Designing a Helical Minibinder for a Replication-Associated Protein

A surface that mixes arginines and lysines with exposed aromatic rings poses a double problem: a binder must complement flexible charges while also covering flat, nonpolar faces. Here that surface belonged to a bacterial replication-associated protein ORF2/G2P domain-containing protein, and the binder was a 68-residue miniprotein that met it with two helices.

Target sequence: MDFERKENPISIDDNSIVRLKEMGNVLEVMYSQHRNNTCYIQNIDIDHYVDLRTGELCEKKHTSSRADNMQSLKRSFNHGRDMINANCTEIQNCRFITVTYRQRYNYDVEPVPMTDTKRLYDDLRKFNQRLQREYGKDNIRILTFKEPQASRSWHAHIIVVFNHKAPFMPNEHIAQLWGQGFVRVERIKDDVDNVGAYLTAYLCDADIDEFKREFPNVDIERIAEIKEVEVETDDGKKITKRFVKGARLRYYPVGFNPFSCTRNCVQPTVSNCTYKTAKEKASAGTLTFTKTVVLKDTEKDFENTIQTEYYNTKRK

Starting binder sequence: GAIDRWFDRAKEALEDIVEGLRRFFDRLLARHAGDREARRRIERLKRRVMAPYHQLELLVWRLEKALQ

Backbone model:
């Protein structure tokens, strides 16, 4: 299977059927020449799903291969990005919390990283419960992303979405609710359509400078896909940061779920419609990103062109 | 009115100060990524500099709650 990213978008016929995702202020329009219309899987739990075509309860195939684990992680992060867009529609209602684990105090000994995933899950569950008790279970939605570190303790990133302007959240009080170390509570300064992309880049991809420091003898730009993300520096300048796509996925344990959210989170709306209809829904907004890729498998005489367009209805 | 506006301004100012200090120390730590001893000194300095502002955050928050 060969992959090629095209520089120029293709022309899509108005009567072509596309997948439309509506996620708060963001609309995703996906056209595929060889559509897979198989939204027939209803997940039940980690081990089971229902095949909606048959009504049968099925067991999930759990794989141990590194390639299969990376594909599963990519799906989880894409879902998490969609959930951020669907729930974080008013930045004033949101707070971004980073939690870390305290190192043992010993000035003469190298810190031992906290890598225990069971402890991480338990501590985050308790933290989320404490946040819900403090701020109201029905008043907040919580989206949680877990960040592995190959040589450092686990970090987690939590977005708390209030039904109203987020209250003042003192760092030391939130650290007491976390109980395991330090916290950073931040306001979201960028618009919502960048938060999901920013978080995905930090969780799935490696900053190219960070990668080059870890692997100084690898000419990574020749052998890997490089993503560019515009970020704002502390001086307010916008710079382009470059990331090695997928380079952080190798740090995640097999079968690990990097994303979770509270049940009251708003789900993306997914539908199929004509491209004309999708454009009509998107007409209130601005095209913010387009990606066009061609997938080829010469052994199977297969070619598929996929174009994904993103619109933001808060921008004109 | 005036008291509520004072608390709102105080909280926003503290958030801005804390965020600014974090960005400053993050830049400083990034510049010394390969120097473990320098990073330890910077982390100690960061804790000493930020602690009073975190305590002030708690004070403002507790005072506001007491007046509700």
């Amino acid at each position: 299977m060969d992959f090629e990213r095209k520089e120029n978008p293709i022309s899509i016929d108005d009567n072509s059927i596309v997948r439309l995702k509506e996620m708060g202020n963001v609309l995703e329009v996906m056209y595929s020449q060889h559509r897979n219309n198989t939204c027939y899987i209803q997940n039940i739990d980690i081990d089971h799903y229902v095949d909606l075509r048959t009504g049968e309860l099925c067991e999930k195939k759990h794989t141990s291969s590194r390639a299969d684990n990376m594909q599963s992680l990519k799906r989880s992060f894409n879902h998490g990005r969609d959930m951020i867009n669907a729930n974080c529609t008013e930045i004033q209602n949101c707070r971004f919390i980073t939690v870390t684990y305290r190192q043992r105090y010993n000035y003469d000994v190298e810190p031992v990283p906290m890598t225990d995933t069971k402890r991480l899950y338990d501590d985050l569950r308790k933290f989320n419960q404490r946040l819900q008790r403090e701020y109201g279970k029905d008043n907040i939605r919580i989206l949680t992303f877990k960040e592995p570190q190959a040589s450092r303790s686990w970090h987690a990133h939590i977005i708390v979405v209030f039904n109203h302007k987020a209250p003042f959240m003192p760092n030391e009080h939130i650290a007491q609710l976390w109980g395991q170390g330090f916290v950073r509570v931040e306001r979201i300064k960028d618009d919502v359509d960048n938060v999901g992309a920013y978080l995905t880049a930090y969780l799935c991809d490696a900053d190219i400078d960070e990668f080059k420091r870890e692997f100084p003898n690898v000419d990574i730009e020749r052998i890997a896909e490089i993503k560019e993300v515009e970020v704002e520096t502390d001086d307010g300048k916008k710079i382009t940061k470059r990331f090695v796509k997928g380079a952080r996925l190798r740090y995640y344990p097999v079968g690990f779920n990097p994303f979770s959210c509270t049940r009251n989170c708003v789900q993306p709306t997914v539908s199929n419609c004509t491209y004309k209809t999708a454009k009509e829904k998107a007409s209130a907004g601005t095209l913010t990103f387009t990606k066009t890729v061609v997938l080829k498998d010469t052994e199977k005489d297969f070619e598929n062109t996929i174009q994904t367009e993103y619109y933001n209805t808060k921008r004109k | 009115g005036a008291i509520d506006r004072w608390f709102d301004r105080a909280k926003e100012a503290l958030e801005d100060i804390v965020e600014g200090l974090r960005r400053f120390f993050d830049r400083l730590l990034a510049r010394h990524a390969g120097d473990r001893e320098a990073r330890r000194r910077i982390e100690r300095l960061k804790r000493r500099v930020m602690a009073p502002y975190h305590q002030l955050e708690l004070l403002v928050w507790r005072l506001e709650k007491a007046l509700q």

At the start, the binder's first helix presented acidic side chains to target R184 and R187, while its second lay across the target stretch from F168 to H173. All structures and outcomes were computed predictions, untested by experiment. Each mutant was compared with the baseline, the best design up to that point.

Mutant 1. W61Y, in helix 2, was predicted to diminish binding. The tryptophan had rested against target F168, P170 and H173, and with tyrosine no reliable complex emerged. The smaller ring probably covered that patch less well. W61 stayed.

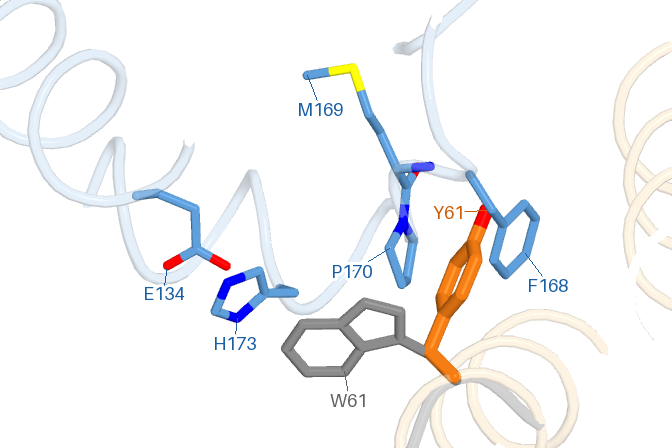
W61Y laid onto the earlier design's pose near target F168, P170 and H173, with the old side chain gray, the new one orange and target residues blue. The close-ups each come from a single predicted structure, whose polar contacts are dashed; some don't hold up in repeat predictions, and the text doesn't count them.

Mutant 2. K11Q, in helix 1, was predicted to boost binding greatly. Lysine and glutamine both packed against the target loop residue F168, while elsewhere a close approach of like charges, binder R23 and target K189, disappeared. That relief may have helped, but the contacts did not explain so large a gain. This mutant became the baseline.

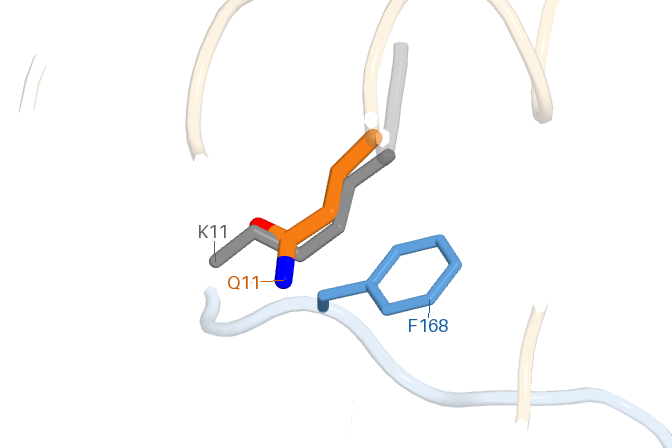
K11Q beside target F168.

Mutant 3. E12D, in helix 1, left predicted binding about the same. Glutamate had formed a salt bridge with target K165, whereas the shorter aspartate only grazed target R187. Binder E57 also lost a hydrogen bond to target N171, and binder K46 came near the like charge of target R184. The bridge seemed dispensable, but the edit offered no advantage and was dropped.

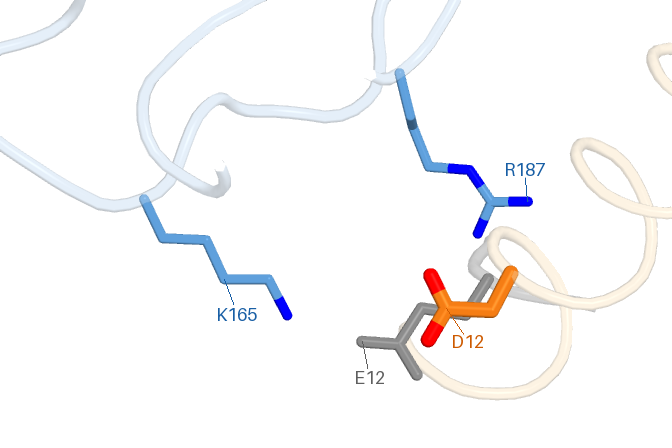
E12D with target K165 and R187.

Mutant 4. For L58K, in helix 2, the predicted effect was strongly negative. Leucine had nestled against target P170, E172 and H173; the lysine mutant could not be placed with confidence. Despite the acidic neighbor, this spot probably suited compact nonpolar packing better than a charge that needs water around it. L58 was retained.

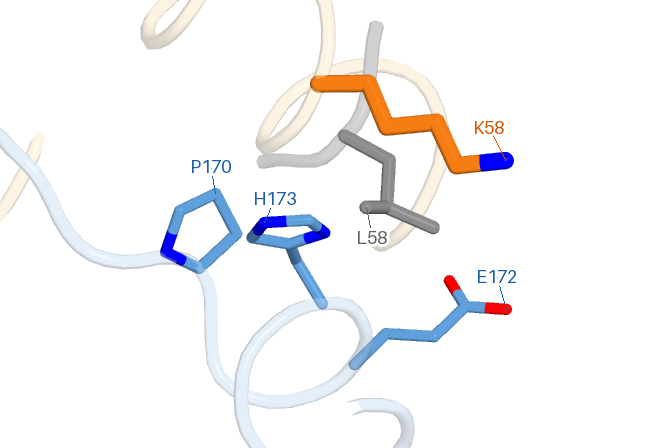
L58K with target P170, E172 and H173.

Mutant 5. Q11I was predicted to diminish binding sharply. Glutamine had lain against target F168, and isoleucine gave no dependable binding mode. An aromatic neighbor does not welcome every hydrophobic residue, and a side chain branched close to the backbone may have fitted poorly here. The baseline kept Q11.

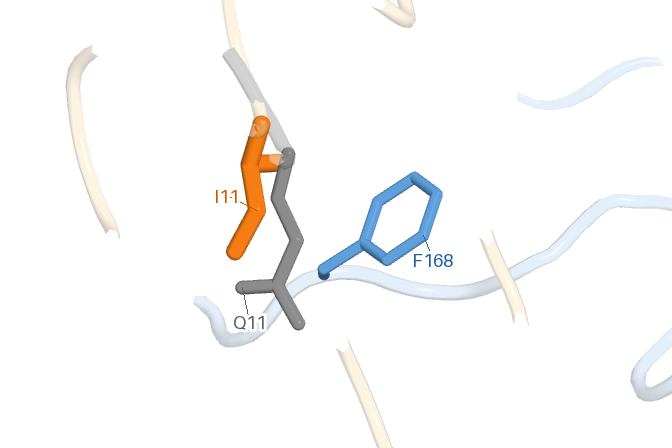
Q11I next to target F168.

Mutant 6. D26E, in helix 1, had a large negative predicted effect. Both acids formed a salt bridge with target R184, so the contacts alone did not account for the loss. Possibly the extra methylene group made the same pairing more strained. D26 remained.

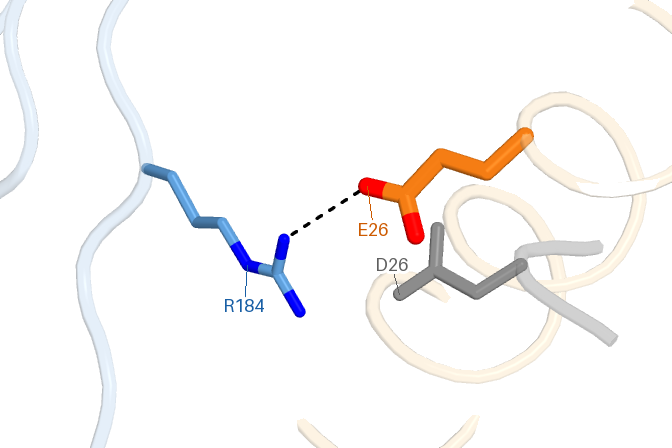
D26E with target R184.

Mutant 7. E19Y, in helix 1, was predicted to diminish binding greatly. Glutamate had held target R187 through both a salt bridge and a hydrogen bond to its backbone. With tyrosine the binder's placement became uncertain, presumably because a bulky neutral ring could not reproduce that arrangement. The edit was discarded.

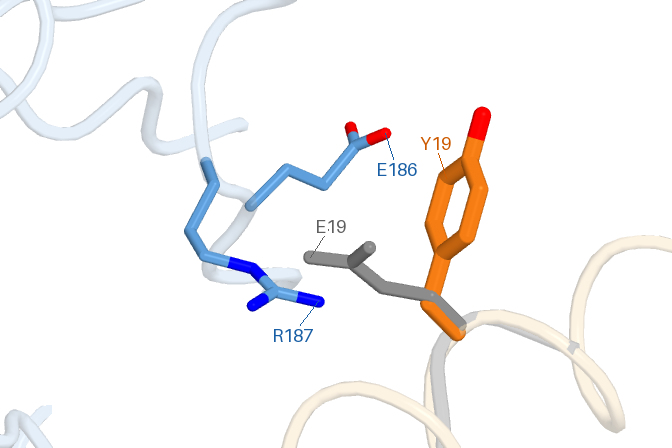
E19Y laid onto the earlier design's pose, with target E186 and R187.

Mutant 8. The predicted effect of D16N, in helix 1, was negative. Aspartate had paired with target R187, but asparagine found no stable partner. Because the two are nearly the same size, the lost charge was the likely cause. New contacts from binder D8 to target K165 and from binder R47 to target F182 did not compensate, and D16 stayed.

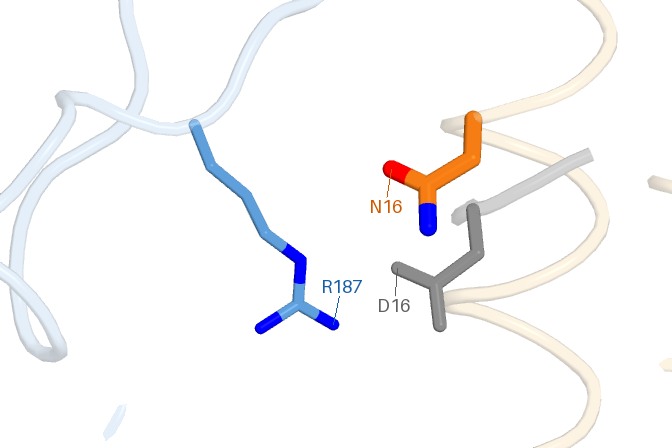
D16N with target R187.

Mutant 9. W61L was predicted to diminish binding severely. The tryptophan's packing against target F168, P170 and H173 gave way to a complex that could not be modelled confidently. Together with the tyrosine result, this suggested that neither aromaticity nor hydrophobicity sufficed without the breadth of the indole ring. W61 was again retained.

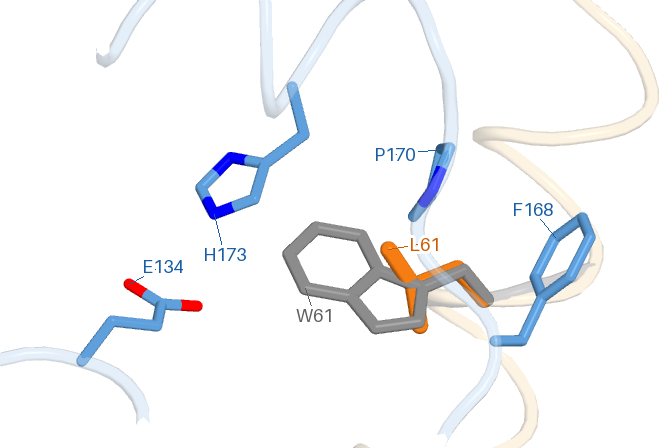
W61L laid onto the earlier design's pose, with target F168, P170 and H173.

Mutant 10. For D8E, in helix 1, the predicted effect was positive. Aspartate had only brushed the target loop residue K165, whereas glutamate formed a salt bridge with it. The added methylene apparently brought the same charge within reach. E8 joined Q11 in the baseline.

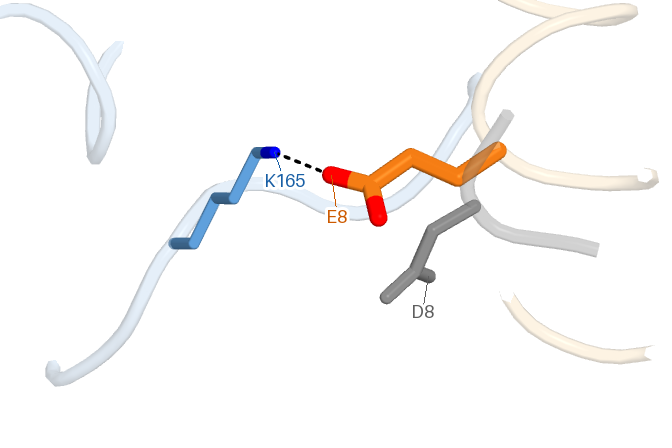
D8E beside target K165.

Mutant 11. E19M was predicted to diminish binding. Methionine made only glancing contact with target R187, giving up glutamate's salt bridge and backbone hydrogen bond. Since a flexible neutral chain fell short as well as a rigid ring, the carboxylate itself probably mattered. E19 stayed.

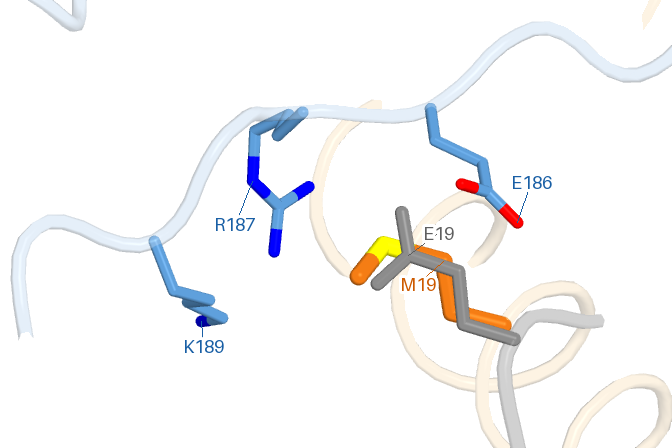
E19M with target E186, R187 and K189.

Mutant 12. E15V, in helix 1, had a strongly negative predicted effect. Valine still packed against target F168 and R187 but lacked the salt bridge to the latter. Binder E12 switched its bridge from target K165 to R187, and binder E57 lost its hydrogen bond to the backbone of target N171. Valine's short, branched shape, which is also unfavorable in helices, may have unsettled the wider interface. The edit was not kept.

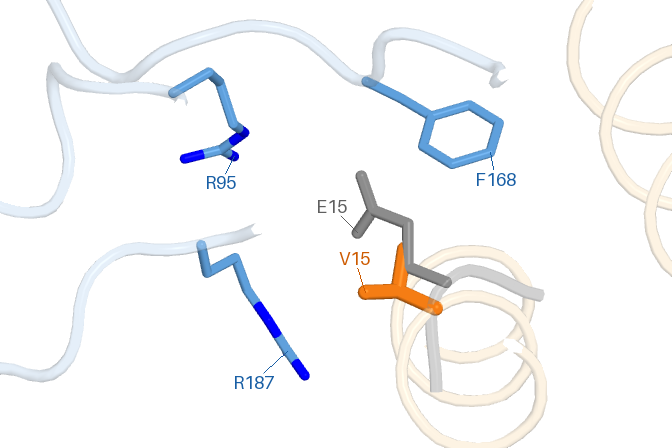
E15V with target R95, F168 and R187.

Mutant 13. R22N, in helix 1, was predicted to boost binding. Arginine had hydrogen-bonded to target N171 and the backbone of target V185, but had also put a positive charge beside R184 on a target strand. Asparagine kept only the packing against R184, and binder R47 gained contact with target F182. Removing the repulsion plausibly outweighed the lost hydrogen bonds. N22 entered the baseline.

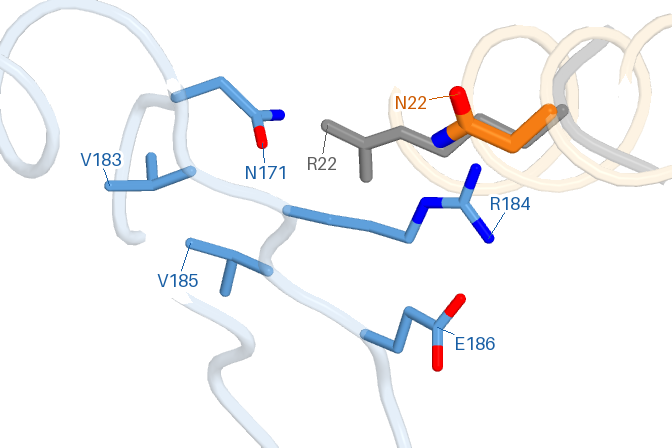
R22N with target N171, R184 and V185.

Mutant 14. The predicted effect of E15M was roughly neutral. In this baseline glutamate bridged to target R95 and R187; methionine lost both bridges but preserved the packing against target F168 and R187. The contrast with valine suggested that a long, unbranched side chain mattered more than charge, although the baselines differed. E15 was retained.

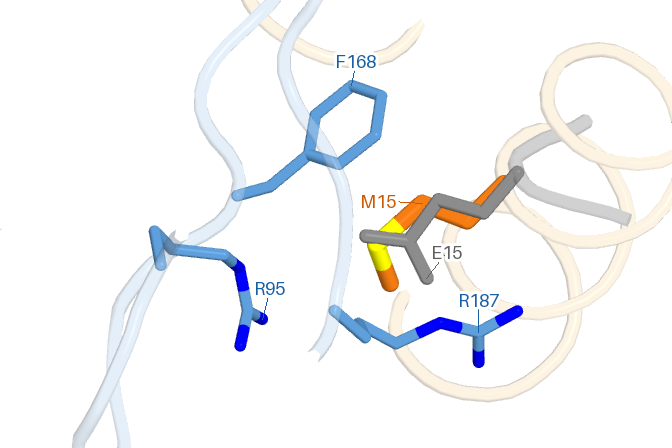
E15M with target R95, F168 and R187.

Mutant 15. Q11E made little difference to predicted binding. Glutamate lay against target F168 as glutamine had, which suggested that this contact tolerated a charge when shape was conserved. The baseline was unchanged.

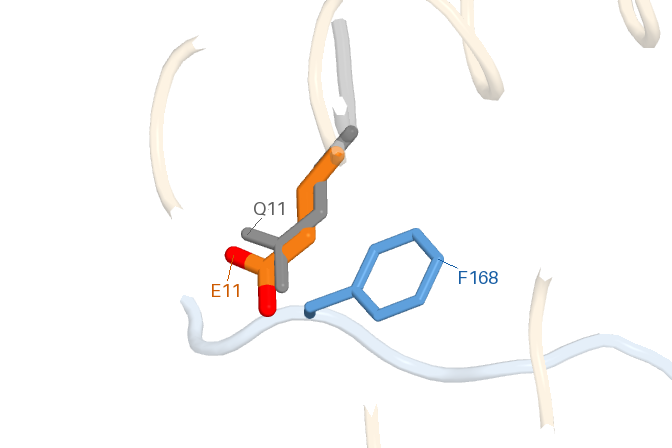
Q11E beside target F168.

Mutant 16. Q11K, a return to the starting residue, left predicted binding essentially level. Packing against target F168 persisted, although binder E8 and E12 lost their salt bridges to target K165. The contacts did not explain why the opposite edit had mattered so much earlier; its value apparently depended on the surrounding sequence, which had since changed. Q11 stayed.

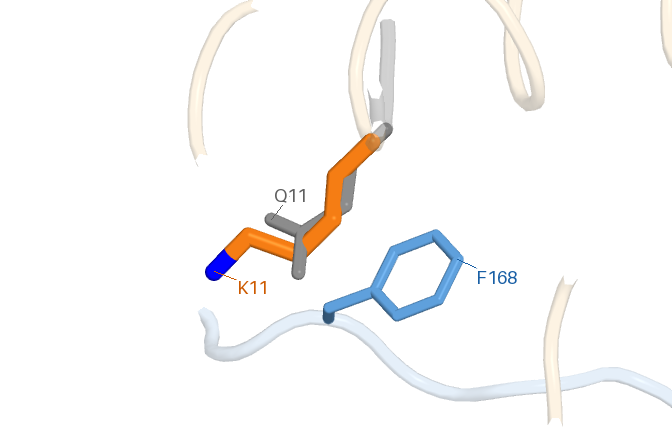
Q11K beside target F168.

The best design overall was mutant 13, which carried D8E, K11Q and R22N. Its interface was modelled with confidence, and it was predicted to bind far better than the start.

Final binder sequence: GAIDRWFERAQEALEDIVEGLNRFFDRLLARHAGDREARRRIERLKRRVMAPYHQLELLVWRLEKALQ

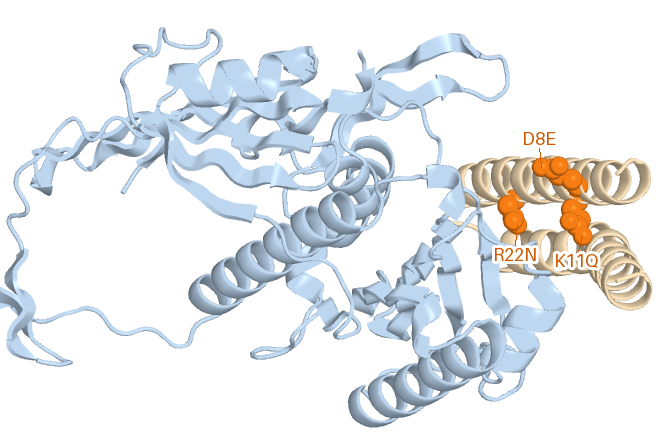
The final complex, with the target pale blue, the binder pale orange and the side chains that differ from the start as orange spheres.

On helix 1, the predictions favored an acidic face matched to the target's positive charges: binder D16 and E19 against target R187, binder D26 against target R184, and binder E8 against target K165. Length counted as well as charge, with the longer acid preferred at position 8 and the shorter at 26, while position 12 accepted either. At position 22, beside target R184, neutral asparagine was favored over arginine. Positions 11 and 15, both against target F168, accepted long side chains of differing charge.

On helix 2, the predictions favored a broad tryptophan at position 61 and a nonpolar leucine at 58, together covering target F168, P170 and H173. Binder H54 and E57 contacted the same stretch but were never varied. The changes to avoid, by these predictions, were shrinking W61, putting lysine at 58, neutralizing D16 or E19, lengthening D26, and placing beta-branched residues at 11 or 15.